The target is the head completion protein of Escherichia phage T5. The binding site is a patch of strands and adjoining loops, where aromatic side chains lie among charged and polar ones.

Target sequence: MQIITAEDYRLYGGLKRPELESGVEVMITAANALITSLLGMDDADAVDQLITTKPTRKKYFLSSPSATSVTKMTINDKEIDPEQYKLYSDGVILLKFNPPEGYMDVEYTQGGFNPMPEDLKLAACMLVDHWHKQDYRQARTIGGETVTFNNTKSGIPEHIRTIIEVYRRV

Starting binder, a helical miniprotein of 66 residues: SNYKKGELLSKAIIVNRNLEKNTHEGRKKALKILNEIDIEDLKIMYEQIKDDPNMPEARKFVKKLL

Co-folded model of the target and the binder:
Amino acid sequence: MQIITAEDYRLYGGLKRPELESGVEVMITAANALITSLLGMDDADAVDQLITTKPTRKKYFLSSPSATSVTKMTINDKEIDPEQYKLYSDGVILLKFNPPEGYMDVEYTQGGFNPMPEDLKLAACMLVDHWHKQDYRQARTIGGETVTFNNTKSGIPEHIRTIIEVYRRV
Amino acid sequence: SNYKKGELLSKAIIVNRNLEKNTHEGRKKALKILNEIDIEDLKIMYEQIKDDPNMPEARKFVKKLL
């Protein structure tokens, strides 16, 4: 499950760093995976194919009631701009135009959050920042001695873990 | 016509029964039927079922398309 993007982390850091360091993207991926595991939930990809379109109808059901994000839509094999449709919370798609008669294919994600809670996004950003600061300190050498400030016994800082526990599926 | 109204009511019964199963297959079958009905026929179907206590699921889902 993607809890944060590279853009989310960049905005968390204040706009002082317009480009991410290469190691940070790996940490973002790892934080998303770890928090997904701690939550005990994940989103999943889904595809609905051959939904009959009619020019008189703008609303259509997806088969999943938990659809959270449309990743691609085609009508008669022509890709539809994301600005031309909207997904509602019960898996209802609204087309902002009268579609041609034909067939619609929809690729989407189901489960997870929509929208992603802002405090959970903050927790992911803080976790990446925590790891990034530890790696910077661990790489620093002073007088031939490496200075280490990590506490591997706890793993995830408690203030981050507290936020994750709010959303954890029991 | 009454014939068309009868066809739409039969579809509503099938839709309601499949939704009441509360299964992925039942939902998929019901929503495929509803996605194929044009808007005028959905309005006719809704008028037939909006006050029917025996079709709560069909009523709820048809309303979302209107």

All structures and binding effects here are computed, not measured in a laboratory. Each variant is made from the best design so far, the baseline, and compared with it.

## Position 66

What does L66Y do at the binder's C-terminus? It is predicted to destabilize the complex. Leu66 only grazes target Lys59, and tyrosine finds no lasting partner. Binder Asn35 loses its packing against target Tyr60, but other contacts form, so the cause is unclear.

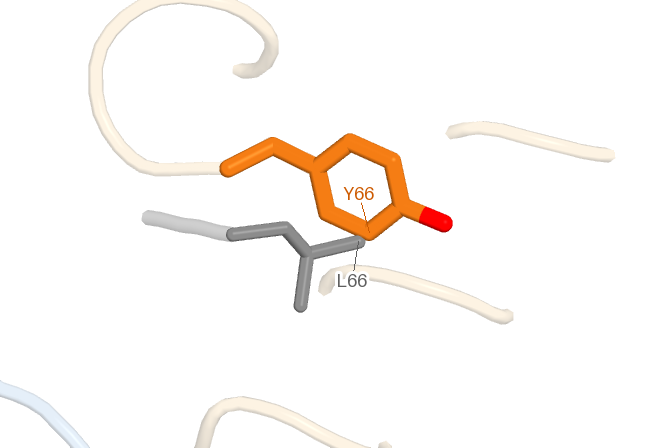
L66Y, with the old side chain gray and the new orange; target residues, blue in these close-ups, are too distant to appear here. Only one of the repeated predictions is pictured each time, with dashes for its possible hydrogen bonds; the discussion ignores those that don't recur across predictions.

## Position 42

How does L42Y fare in the third helix? Predicted affinity is much lower. Leu42 rests against target Arg57, whereas the tyrosine variant cannot be placed reliably on the target. The larger ring may not fit beside that arginine.

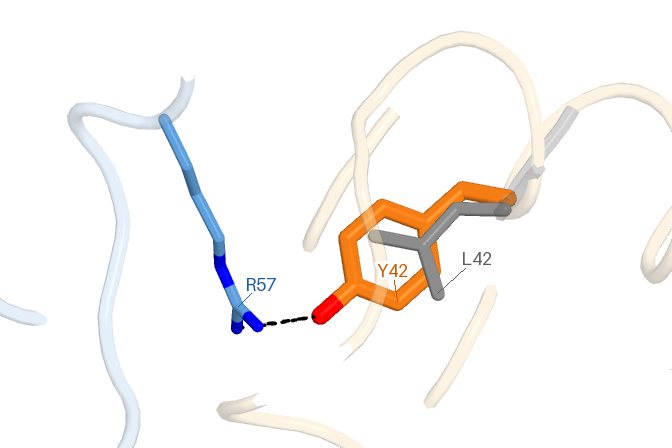
L42Y beside target Arg57, with the old binder overlaid on the new pose.

## Positions 35 and 65

What follows from pairing N35V, in the second helix, with L65A, in the fourth? The pair is predicted to be very damaging. Binder Asn35 hydrogen-bonds to target Arg57 and the Phe61 backbone, while binder Leu65 covers target Lys59, Tyr60 and Phe61. Valine has no polar side chain and alanine little packing surface. No dependable binding mode remains, and either mutation could be responsible.

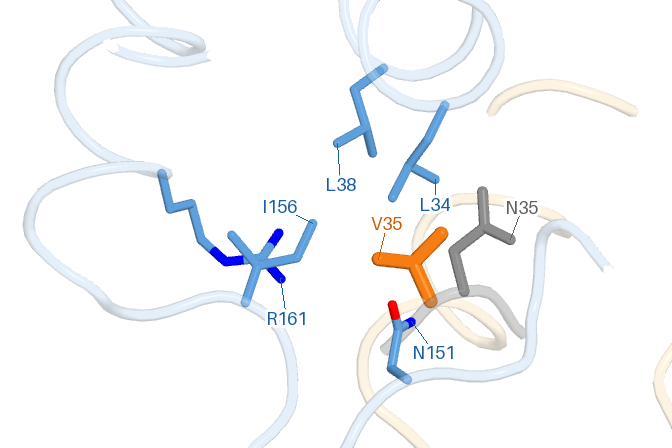
N35V near target Leu34, Leu38, Asn151, Ile156 and Arg161, with the old binder overlaid.

## Positions 27 and 36

What about R27N with E36Q, both in the second helix? The modelled interface probably deteriorates. Binder Arg27 hydrogen-bonds to the backbone of target Ser63 and lies against Pro65; the shorter asparagine does neither. Binder residue 36 only skims the target before and after, so lost reach at 27 is a plausible but unisolated cause.

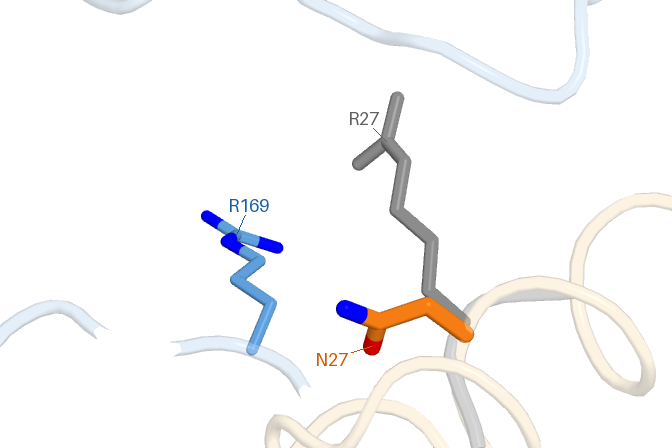
R27N near target Arg169, with the old binder overlaid.

## Positions 38 and 39

What happens with D38E and I39Y, where a loop enters the third helix? Predicted affinity is slightly higher, and both mutations join the baseline. Glu38, one carbon longer, packs against target Lys54, which aspartate hardly reaches. Tyr39 keeps isoleucine's contact with target Thr56 and adds a hydrogen bond through its own backbone, although binder Asn35 loses a bond to target Arg57. Neither mutation can take sole credit.

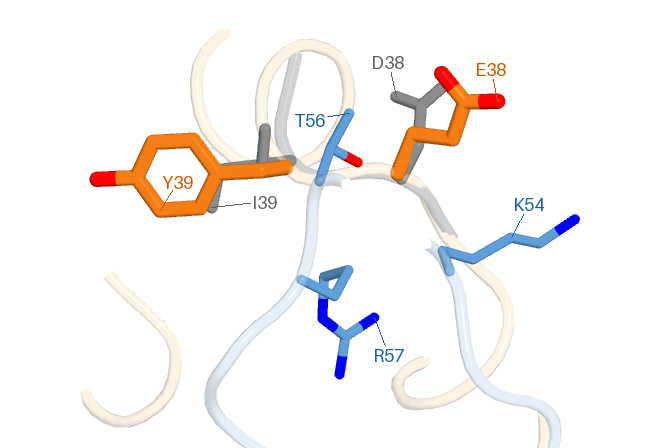
D38E and I39Y beside target Lys54, Thr56 and Arg57.

## Position 39

Does Y39K change the picture? It is predicted to be tolerated, without advantage, so Tyr39 stays. Lysine makes the same packing contact and backbone hydrogen bond with target Thr56, suggesting that neither needs an aromatic ring.

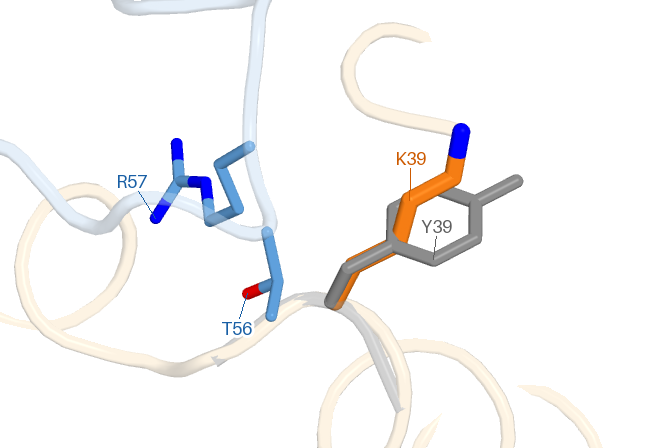
Y39K beside target Thr56 and Arg57, with the old binder overlaid.

## Position 35

How does the second helix take N35E? The modelled interface deteriorates. Glutamate contacts target Leu50 and bonds to the Ile51 backbone, but gives up asparagine's contacts with target Tyr60 and Phe61. Binder Tyr39 also leaves target Thr56. A carboxylate cannot donate a hydrogen bond as an amide can, and its extra length may disturb the fit.

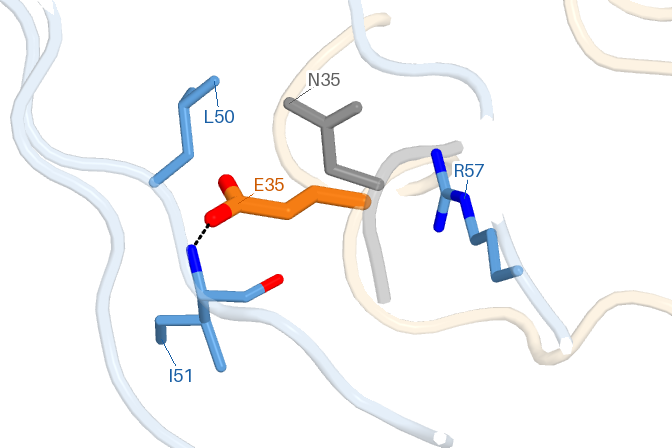
N35E among target Leu50, Ile51 and Arg57, with the old binder overlaid.

## Position 31

What is the effect of L31F, one turn earlier? Predicted affinity is lower. Both side chains lie against target Phe61, but binder Arg27 trades its backbone partner from target Ser63 to Asp90, and binder Lys64 stops packing against Asp90. The bulkier ring may shift its neighbours unfavorably, despite some new contacts.

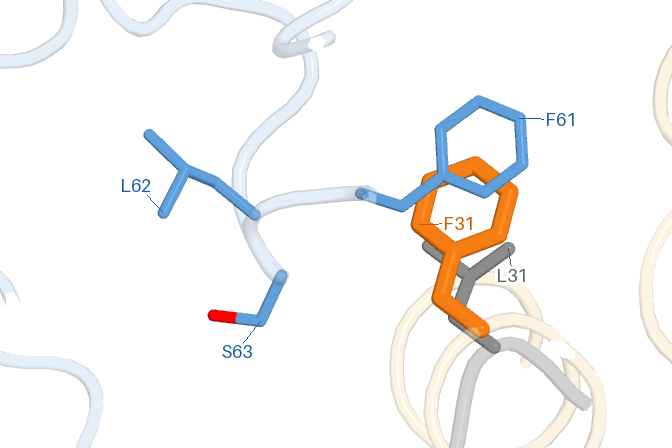
L31F beside target Phe61, Leu62 and Ser63.

## Positions 22 and 37

Do the loop mutations N22G and I37L matter? Predicted affinity is essentially unchanged, and neither is kept. Binder residue 22 has no regular target partner in either form. Residue 37 bonds to target Arg57 through its backbone, which leucine can do as well as isoleucine.

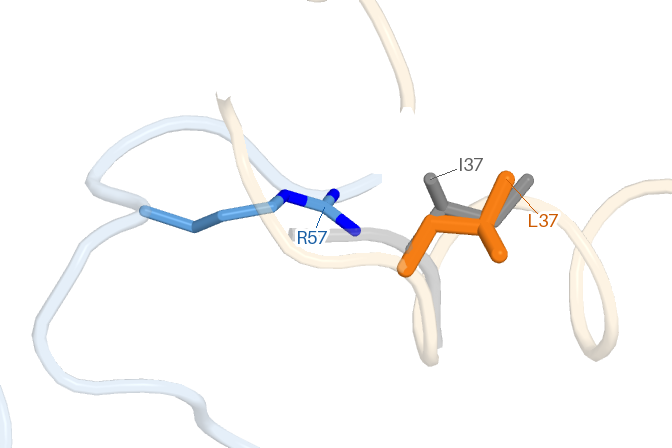
I37L beside target Arg57.

## Position 35 again

What does N35Y bring to the second helix? It is predicted to destabilize the complex greatly. Tyrosine retains much of asparagine's packing and still bonds to the target's Phe61 backbone. However, binder Leu34 and Ile37 lose their backbone hydrogen bonds to target Arg57, and binder Glu38 leaves target Lys54. Making room for the ring seems to pry this stretch loose.

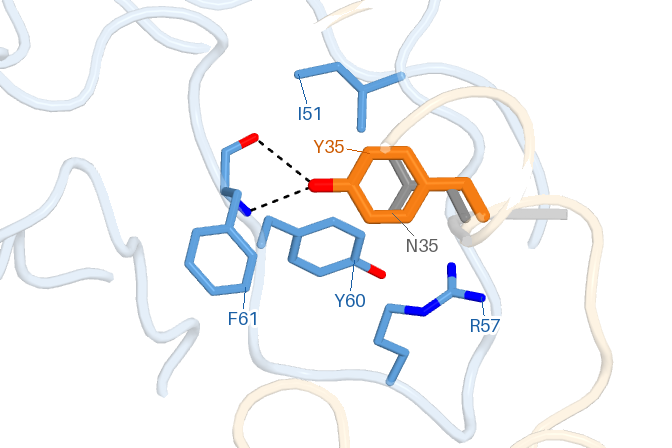
N35Y among target Ile51, Arg57, Tyr60 and Phe61, with the old binder overlaid.

## Positions 23 and 39

How do T23S, in a loop, and Y39E, in the third helix, perform together? They are predicted to be about neutral, and the baseline stands. Binder residue 23 makes no persistent target contact either way. Glu39 preserves both interactions with target Thr56, so this position appears to accept either charge.

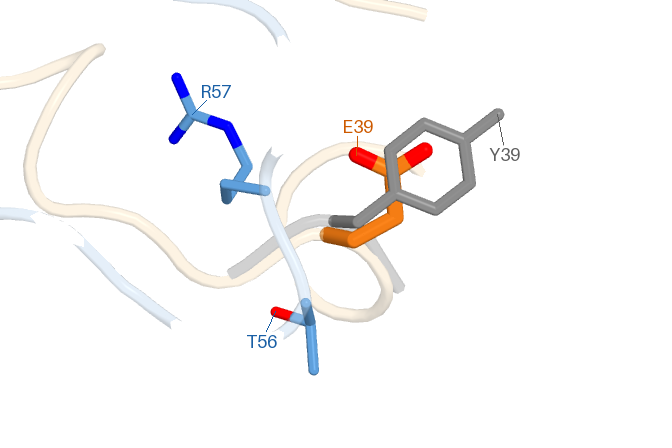
Y39E beside target Thr56 and Arg57.

## Positions 37 and 38

What if the loop after the second helix carries I37Q and E38Y? Predicted affinity falls sharply. In the baseline, Ile37 bonds to target Arg57 and Glu38 meets target Lys54; the variant has no convincing docked arrangement. Losing a hydrophobic side chain could unsettle the loop, or tyrosine could suit the lysine less than an acid does. The two effects cannot be separated.

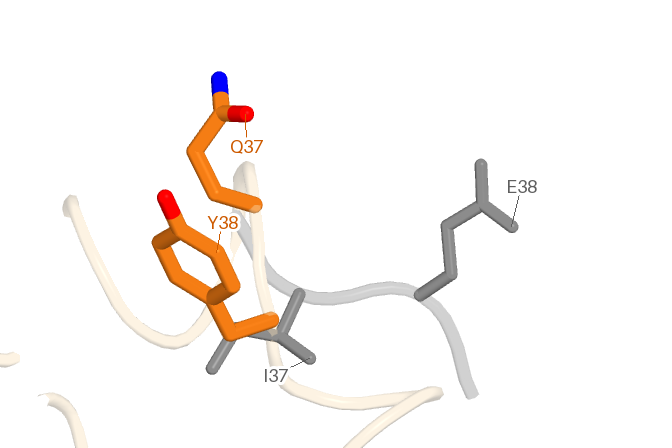
I37Q and E38Y, with the old binder overlaid and no target residue near enough to show.

## Position 60

Does K60R, in the fourth helix, make a difference? It is predicted to be slightly advantageous and enters the baseline. The positive charge is conserved and neither side chain holds a steady target contact here, so the contacts do not explain the gain.

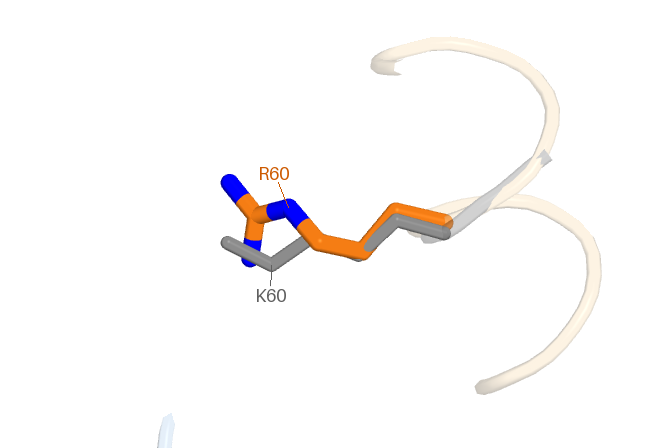
K60R, with no target residue near enough to show.

## Positions 38 and 54

What comes of E38D with N54E, both in loops? The pair is predicted to be damaging. Asp38 still meets target Lys54 but lacks the hydrogen bond that Glu38 makes to target Thr56 in this baseline. Binder Tyr39 loses its bond to Thr56 too. Binder residue 54 has no stable contact either way, which points to the shorter acid without proving it responsible.

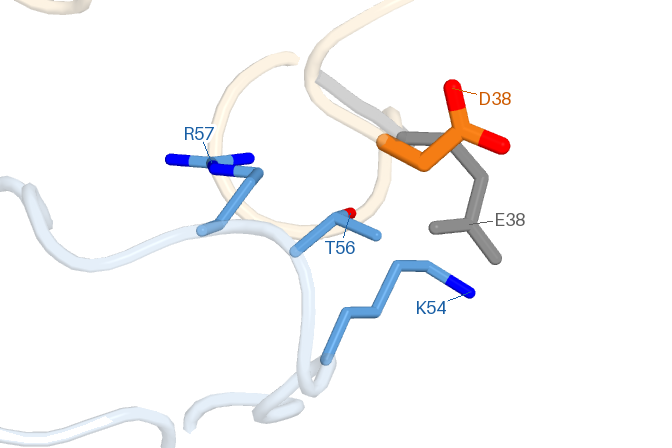
E38D beside target Lys54, Thr56 and Arg57, with the old binder overlaid.

## Position 31 again

How does the second helix respond to L31I? The modelled interface improves, and the mutation is kept. Leucine packs only against target Phe61, while isoleucine also meets Leu62 and Ser63. Binder Arg27 and Arg60 gain salt bridges to target Asp90, and binder His24 settles against target Ser63. Branching nearer the backbone may seat the helix better, without phenylalanine's bulk.

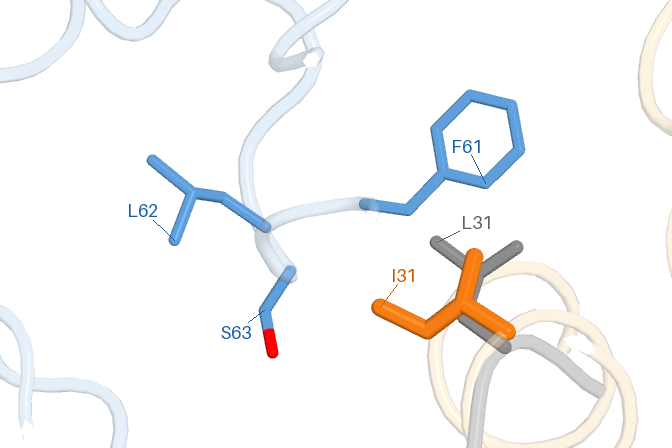
L31I beside target Phe61, Leu62 and Ser63.

## What the target favors

The best design carries L31I, D38E, I39Y and K60R. Its interface is modelled with confidence, and its predicted affinity is much higher than the starting binder's.

Final sequence: SNYKKGELLSKAIIVNRNLEKNTHEGRKKAIKILNEIEYEDLKIMYEQIKDDPNMPEARRFVKKLL

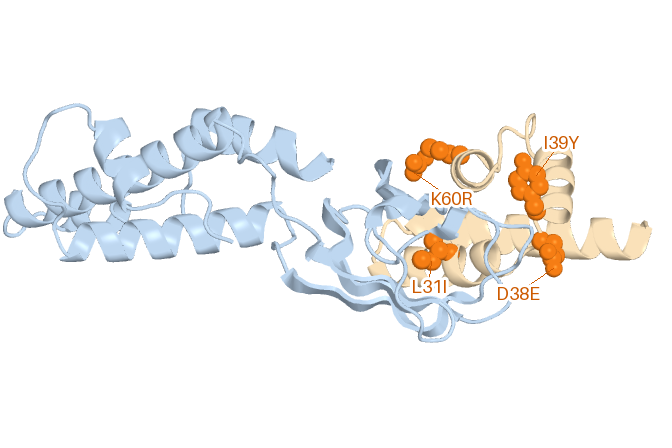
The final complex, with the target pale blue, the binder pale orange and the mutated side chains as orange spheres.

The predictions favor a binder that covers target Phe61 with hydrophobic side chains, here the binder's Ile31, Phe61 and Leu65. Beside them, binder Asn35 bonds to the target's backbone and fares better than every replacement tried. The backbones of binder residues 34, 35 and 37 hold target Arg57, with binder Leu42 packed alongside.

Around this core, the models favor complementary charges: binder Glu38 near target Lys54 and Thr56, and binder Arg27, Arg60 and Lys64 around target Asp90. Binder position 39 is permissive, accepting tyrosine, lysine or glutamate.

The predictions argue against aromatic replacements at binder positions 31, 35, 42 and 66, and against glutamate at 35. On the weaker evidence of paired mutations, they also discourage shortening Arg27, Glu38 or Leu65, and combining glutamine at 37 with tyrosine at 38.